The surface this nanobody covers is largely helical, a patch of leucine and phenylalanine side chains bordered by acidic residues, arginines and short stretches of loop. It belongs to a tail assembly chaperone from an unclassified Rhodanobacter. Every structure and binding effect described here is computed, and none has been measured.

Target sequence: MAGAGFHHHADIEARMLTTDTTSDTFTRTVKVRFATESGGFREGDFKASFRRITKERLDEFLDDEAGYTQSEVLDEVLTGVSGIGQKGEDGKIEELPPADQLKWVRNSIECCNAAFRDFFEAMRQDNGAEKTSKKRR

Starting nanobody: QVQLVESGGGLVQVGGSLRLSCVVSGSITHYIFMGWYRQAPGKRREMVADIVVRFNIEYAGSVKGRFTISRDNAKKTSYLQMNNVKPEDTGVYYCRLDSEGSYWGQGTQVTVSS

Predicted structure:
């Protein structure tokens, strides 16, 4: 059978979901800002590795009766951090060991708040998709 | 079905205060985001404040320190306390809820007069 004769076969397969389409983790660039001693803010970012969770586990985190805290959620889902360094003796910035980066982020109120928000932001479909209350429309 | 109904809008003098309410009705078990957006004439709708999962709150820079978002889960209600309002706060204020989908109210007008 002669088909339509155009090259969309690879496009269809590239959009097709399979059960191994998603990884167990995903990466986000987490933007954060810190109050400075001068009264302004310093902005920065880091890479966060997040554990992908099931719909069922998400529902448990969202359940008010279960009462999961931000810290408990991050303990489960924030599995790694990169992009955190410190100045060495020669003044050059060296990236911290992975465990130290995660520890530093987990001890930063600003970073924890930003990581928590960004984890849930990653689950949001695009802001252009909108459902509204139908009252009086 | 889920419905969001805003109230509390109106005319307010520069420097004054106003409290907006958003009541959520219908069957909803969990909130991911609950927030407030606004749209001035000829401008895009912009985020004003929101809460992620019970306690993580963010504000637009232009309202930080003047506006406060809060939530009463028992009443299924979100509040936006607007203090020290400015002319640029004029617009239609919408509440938004993200759960299984994104839901918006129909909006309430806030007009700041000098």
């Amino acid at each position: 059978m002669a088909g339509a004769g155009f090259h969309h076969h690879a496009d269809i397969e590239a959009r097709m979901l399979t059960t191994d389409t998603t990884s167990d983790t995903f990466t986000r660039t987490v933007k954060v800002r810190f109050a400075t001693e001068s009264g302004g803010f310093r902005e920065g970012d880091f890479k966060a590795s997040f554990r992908r969770i099931t719909k069922e586990r998400l529902d448990e985190f969202l359940d008010d009766e279960a009462g999961y805290t931000q810290s408990e959620v991050l303990d489960e889902v924030l599995t790694g951090v990169s992009g955190i360094g410190q100045k060495g003796e020669d003044g050059k910035i060296e990236e911290l060991p992975p465990a130290d980066q995660l520890k530093w982020v987990r001890n930063s109120i600003e970073c924890c708040n930003a990581a928590f928000r960004d984890f849930f932001e990653a689950m949001r479909q695009d802001n252009g998709a909108e459902k509204t209350s139908k009252k009086r429309r | 079905q889920v419905q969001l109904v805003e109230s509390g809008g109106g005319l307010v003098q520069v420097g004054g205060s106003l409290r907006l309410s958003c009541v959520v009705s219908g069957s909803i078990t969990h909130y991911i985001f609950m927030g407030w957006y606004r749209q001035a004439p000829g401008k895009r709708r912009e985020m004003v404040a929101d809460i992620v999962v019970r306690f993580n709150i963010e504000y637009a820079g232009s309202v930080k320190g003047r506006f406060t978002i809060s939530r009463d889960n028992a009443k299924k209600t979100s509040y936006l306390q607007m203090n020290n309002v400015k002319p640029e706060d004029t617009g239609v204020y919408y509440c938004r809820l993200d759960s299984e989908g994104s839901y918006w109210g129909q909006g309430t007008q806030v007009t700041v007069s000098s």

Numbering runs sequentially along each chain, without an antibody scheme. At the start, the binder's CDR1 lies against target Leu62 and Phe120, its CDR2 reaches from Asp64 across Phe116 to Arg117, and CDR3 meets Arg124.

Trial 1 combines V53P in CDR2 with S102T in CDR3, and it ranks far lower than the starting sequence. Binder Val53 rests against target Leu62, Phe116 and Phe120, while Ser102 has no consistent partner. The variant cannot be placed reliably on the target. Proline may distort the loop at this hydrophobic contact, although the paired edits leave the cause open.

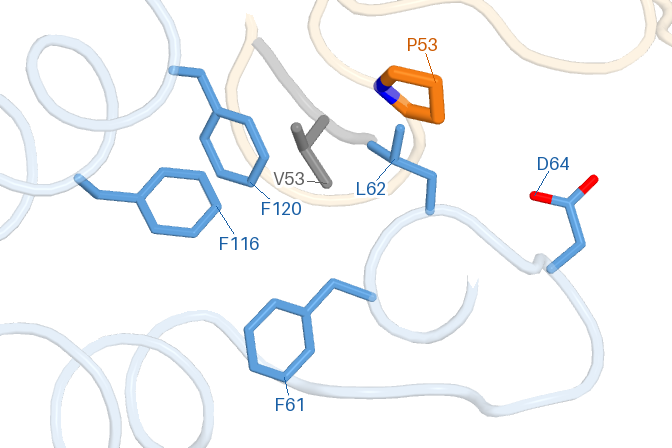
V53P near target Leu62, Phe116 and Phe120, with the old side chain gray, the new one orange and target residues blue. The close-ups each come from a single predicted structure, whose polar contacts are dashed; the description keeps to bonds found in a majority of the models.

Trial 2, F55I in CDR2, leaves predicted binding about the same. Isoleucine keeps the phenylalanine's contacts with target Thr69 and Phe116 but gives up Gln70, and the binder settles a little differently. An aromatic ring seems unnecessary here. The parent sequence is still the starting one.

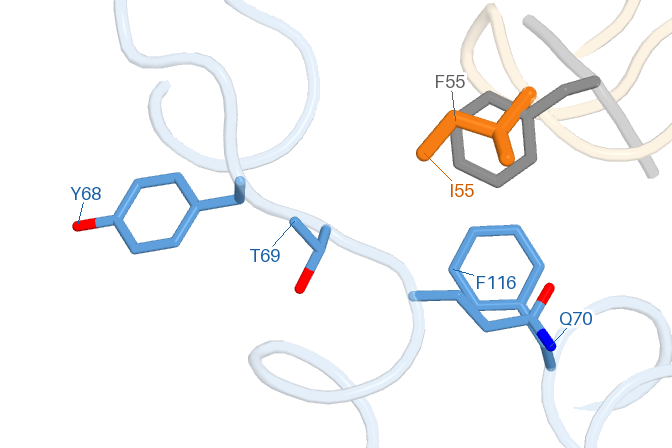
F55I with target Tyr68, Thr69, Gln70 and Phe116.

With I32L and F33Y in CDR1, trial 3 ranks higher and becomes the parent sequence. Leu32 keeps target Leu62 and Phe120 and also reaches Met123 and Arg124. Tyr33 touches only Arg124, where phenylalanine also met Phe120 and Glu121. The binder moves, drawing its His30 away from target Asp59 and Asp63. Either edit could be responsible for the gain.

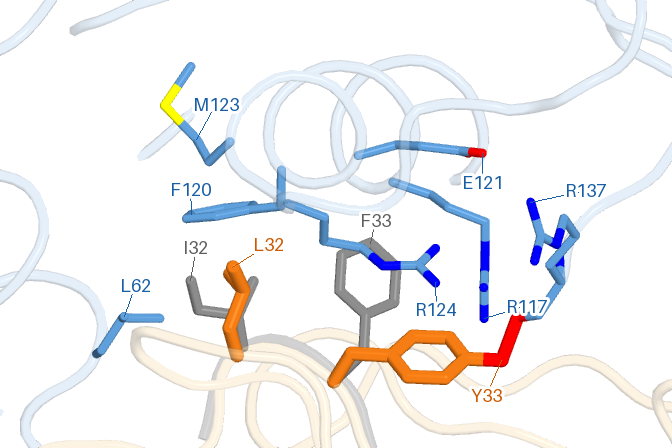
I32L and F33Y among target Leu62, Phe120, Glu121, Met123 and Arg124.

In trial 4, R54Y in CDR2 makes predicted binding much weaker. Binder Arg54 forms a salt bridge with target Asp64 and hydrogen-bonds to the backbone of Phe61, Leu62 and Tyr68. Tyrosine lies against Asp64 and Gly67, keeping only the Tyr68 bond. A rigid ring may fit poorly where the helix gives way to a loop.

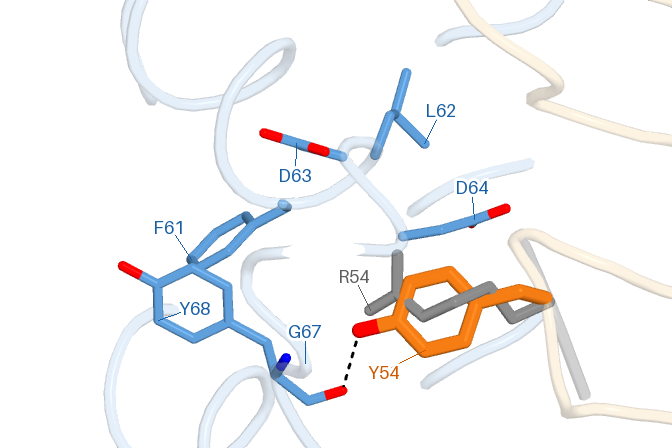
R54Y with target Phe61, Leu62, Asp64, Gly67 and Tyr68.

Trial 5 pairs Y33F with N56D in CDR2 and ranks far lower. Phe33 regains target Phe120 and Glu121 as the binder shifts. Asp56 makes a salt bridge with target Arg117, but loses the asparagine's hydrogen bonds to Gln70 and the Asn113 backbone, along with its Phe116 contact. Aspartate lacks the amide's hydrogen-bond donor, which could matter, though undoing Tyr33 may also contribute.

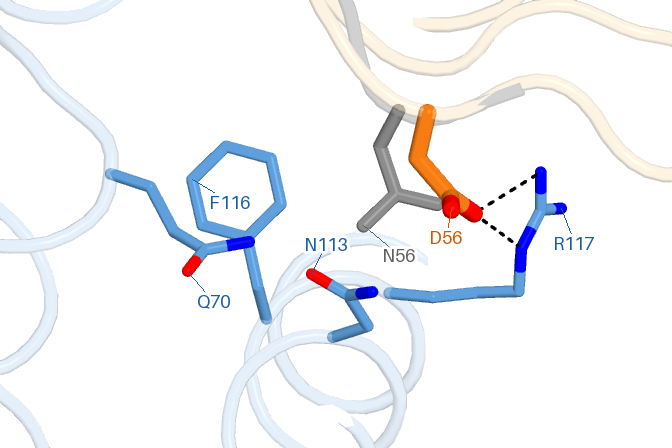
N56D with target Gln70, Asn113, Phe116 and Arg117.

Y33Q and R54L come together in trial 6, and predicted binding is far weaker. No dependable binding arrangement emerges. The edits remove the ring beside target Arg124 and put a branched hydrophobic group in the polar site at Asp64, and their costs cannot be separated.

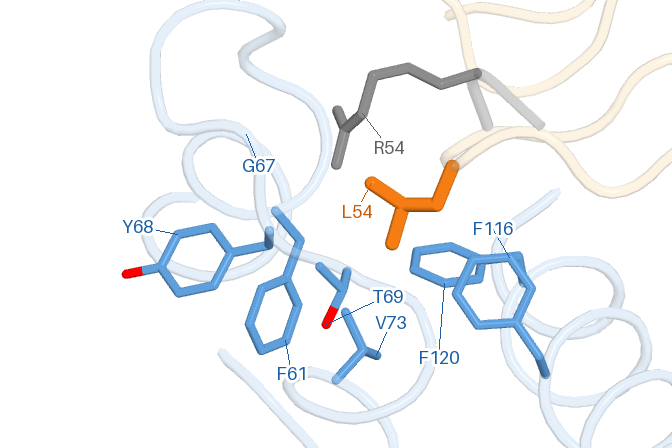
R54L laid onto the parent sequence's pose, near target Phe61, Gly67, Tyr68 and Thr69.

N56K alone, in trial 7, ranks far below the parent sequence. Again the placement is too uncertain to read contacts from. Lysine probably cannot reproduce the short amide's hydrogen bonds around target Gln70 and Asn113, and it would bring a positive charge next to Arg117.

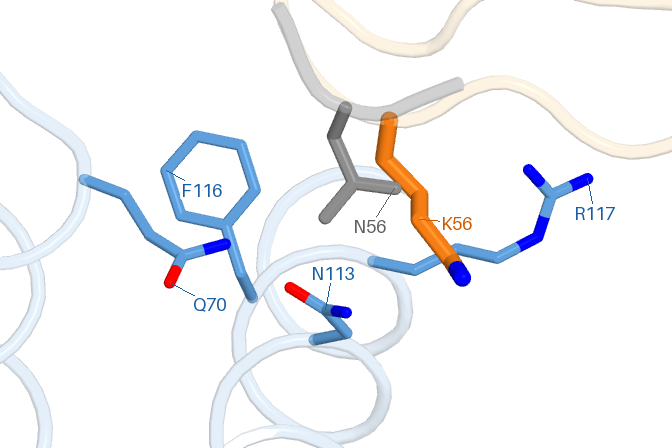
N56K with target Gln70, Asn113, Phe116 and Arg117.

Trial 8 makes Y33N together with I57V in CDR2, and predicted binding is much weaker, with no trustworthy model of the complex. Binder Ile57 only grazes target Arg117, so losing the tyrosine's broad face against Arg124 is the likelier cause, though neither edit is tested alone.

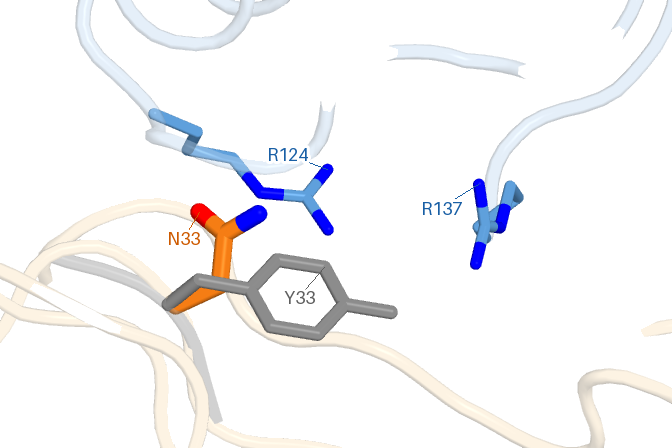
Y33N laid onto the parent sequence's pose, with target Arg124 and Arg137.

Trial 9 places E100W and G101W in CDR3 and ranks lower. Binder Glu100 has a backbone hydrogen bond with target Gln125, which Gly101 just brushes. The tryptophans instead lie against target Lys55 and Lys131, respectively, and the binder is displaced. Rings against flexible lysines may be poor compensation for the lost bond and the glycine's backbone freedom.

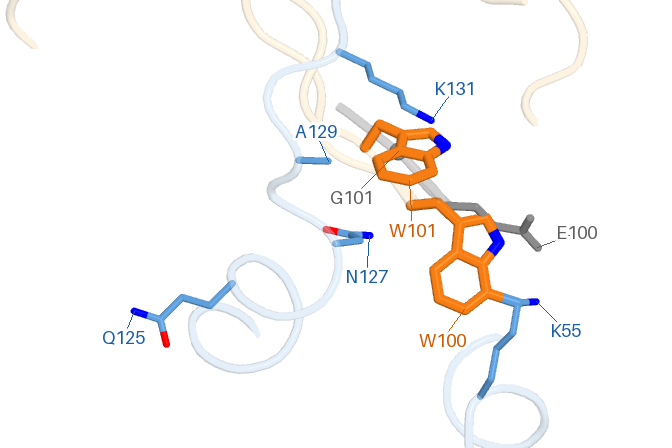
E100W and G101W with target Lys55, Gln125 and Lys131.

For R54W in trial 10, predicted binding is far weaker. Tryptophan loses the arginine's polar interactions and only skims target Asp64 and Tyr68. The binder also moves, breaking the hydrogen bond from its Asn56 to target Gln70 and the salt bridge from its framework Arg71 to Asp64. The bulky ring seems to unseat its neighbors.

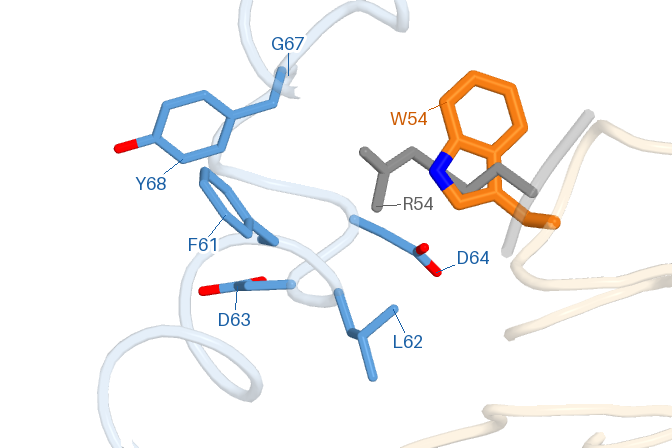
R54W with target Phe61, Leu62, Asp64 and Tyr68.

Trial 11, L32I, ranks higher and is carried forward. Isoleucine touches the same target residues as leucine, namely Leu62, Phe120, Met123 and Arg124, and binder His30 recovers Asp59. The contacts say little about why this isomer is preferred. The design now differs from the start only by F33Y, however, so that edit is an improvement in its own right.

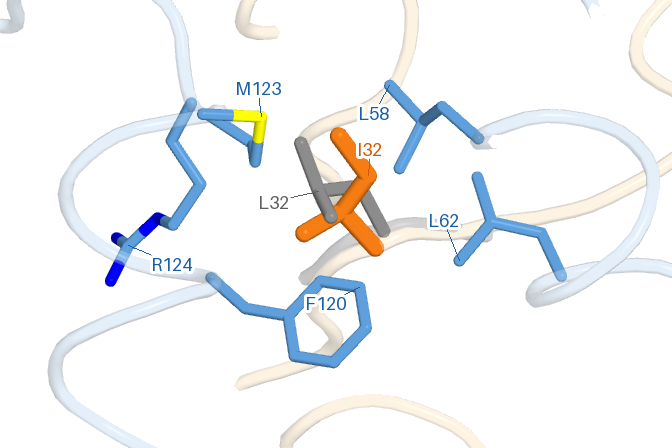
L32I among target Leu58, Leu62, Phe120, Met123 and Arg124.

With V53A and F55I in trial 12, predicted binding is stronger, and this becomes the parent sequence. Ala53 keeps target Phe116 and Phe120 but lets go of Leu62, while Ile55 retains Thr69, Gln70 and Phe116. Binder Ile32 also leaves Leu62, and Arg54 now leans against that residue instead of bonding to its backbone. Binder Asn56 moves its hydrogen bond from the backbone of target Asn113 to the side chain. Smaller residues may let CDR2 seat better. F55I alone made little difference on the starting sequence, which hints at alanine or the combination, but V53A is not isolated.

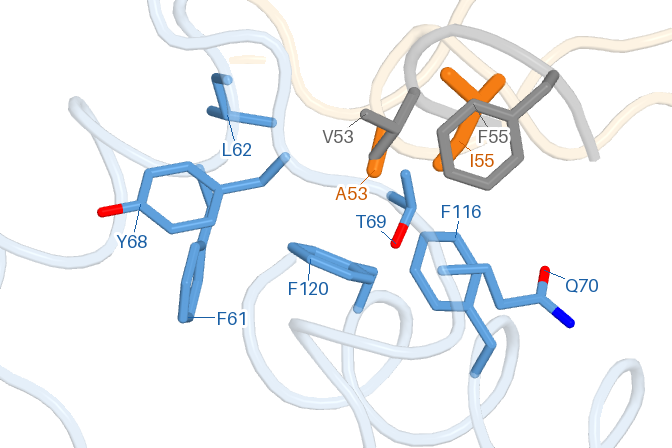
V53A and F55I with target Leu62, Thr69, Gln70, Phe116 and Phe120.

Trial 13 combines Y31I in CDR1 with S102T and ranks about level, so neither is kept. Binder residue 31 only brushes target Leu62 before and after. Residue 102 trades a glancing contact with target Lys131 for equally faint ones with Asn127, Gly128 and Ala129. Both positions appear peripheral.

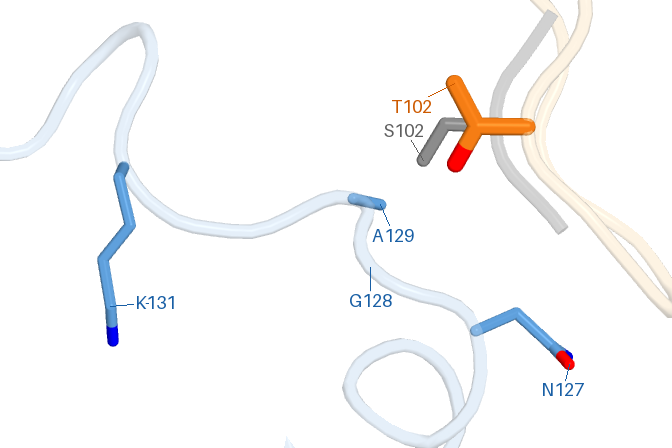
S102T with target Asn127, Gly128, Ala129 and Lys131.

On its own, S102T in trial 14 leaves predicted binding essentially unchanged, and the parent sequence stands. Threonine finds no lasting partner, and binder His30 slips off target Asp59 without evident cost. This tolerance, though seen in a different background, points to the proline as the problem in trial 1.

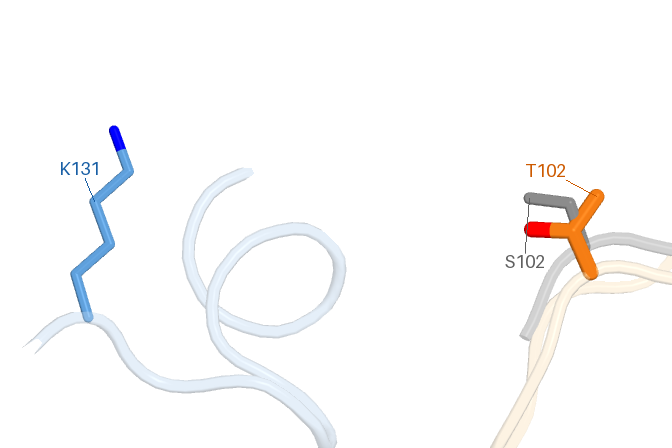
S102T near target Lys131.

Trial 15, Y31I with R54G, ranks about the same and is not carried forward. Ile31 still only grazes target Leu62. Glycine gives up the salt bridge to target Asp64, the backbone hydrogen bonds and the contact with Leu62, and the binder repositions. So the arginine's interactions appear dispensable, at least in this background. The earlier losses with tyrosine and tryptophan are more plausibly due to ill-fitting bulk than to a missing charge.

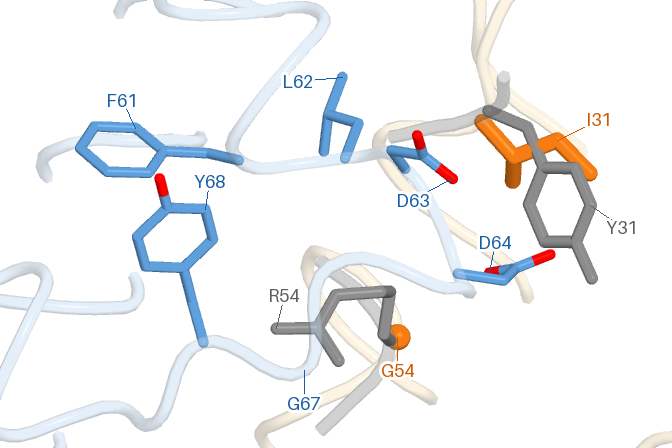
Y31I and R54G with target Phe61, Leu62, Asp64 and Tyr68.

Trial 16 joins N56Y with R96E in CDR3, and predicted binding is much weaker. Tyr56 lies against target Asn113, Phe116 and Arg117 but makes none of the asparagine's hydrogen bonds, and the binder shifts. Glu96 replaces a like-charge approach to target Arg124 with a salt bridge to Lys131, which looks favorable. Losing Asn56 is therefore the likelier cause, in line with the other edits there, though R96E is not tested separately.

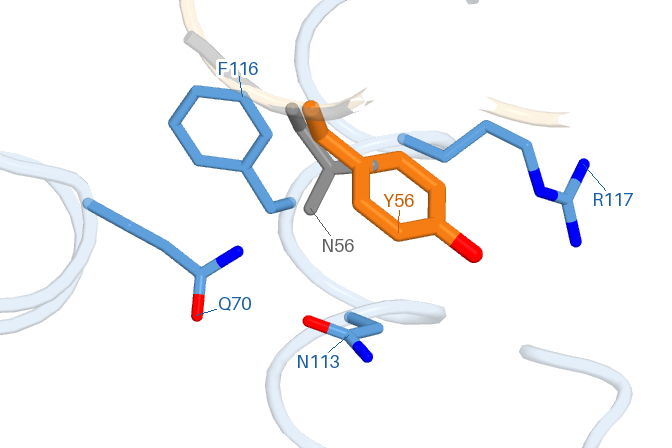
N56Y with target Gln70, Asn113, Phe116 and Arg117.

The best design overall is that of trial 12, carrying F33Y, V53A and F55I. It ranks far higher than the start, and its interface is modelled with confidence.

Final nanobody: QVQLVESGGGLVQVGGSLRLSCVVSGSITHYIYMGWYRQAPGKRREMVADIVARINIEYAGSVKGRFTISRDNAKKTSYLQMNNVKPEDTGVYYCRLDSEGSYWGQGTQVTVSS

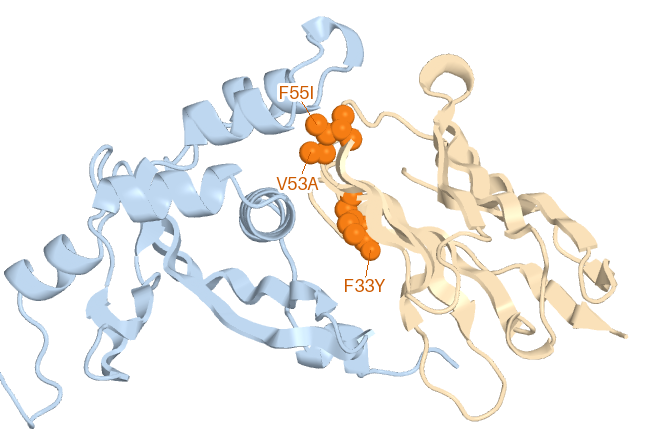
The final complex, with the target pale blue, the binder pale orange and side chains that differ from the start as orange spheres.

The predictions favor a binder that fits a compact CDR2 against the target helix bearing Phe116, Arg117 and Phe120. Binder Val52, Ala53 and Ile55 cover the phenylalanines with modest hydrophobic side chains. Position 56 appears to need asparagine, a short neutral amide that hydrogen-bonds with target Gln70, Asn113 and Arg117, since every variant replacing it ranks far lower. In CDR1, isoleucine is preferred to leucine at 32, against target Phe120 and Met123, and tyrosine to phenylalanine at 33, against Arg124. Binder Asp50 and Glu58 pair with target Arg117, and Asp98 with Arg124, though these salt bridges are untested.

Binder position 54 accepts arginine beside target Asp64, or glycine in the one background tried, but disfavors large rings. Positions 31 and 102 show little preference among the residues tried. The predictions argue against lysine at 56 and, less directly because the edits come in pairs, against aspartate or tyrosine there, proline at 53, polar amides at 33 and tryptophans at 100 and 101.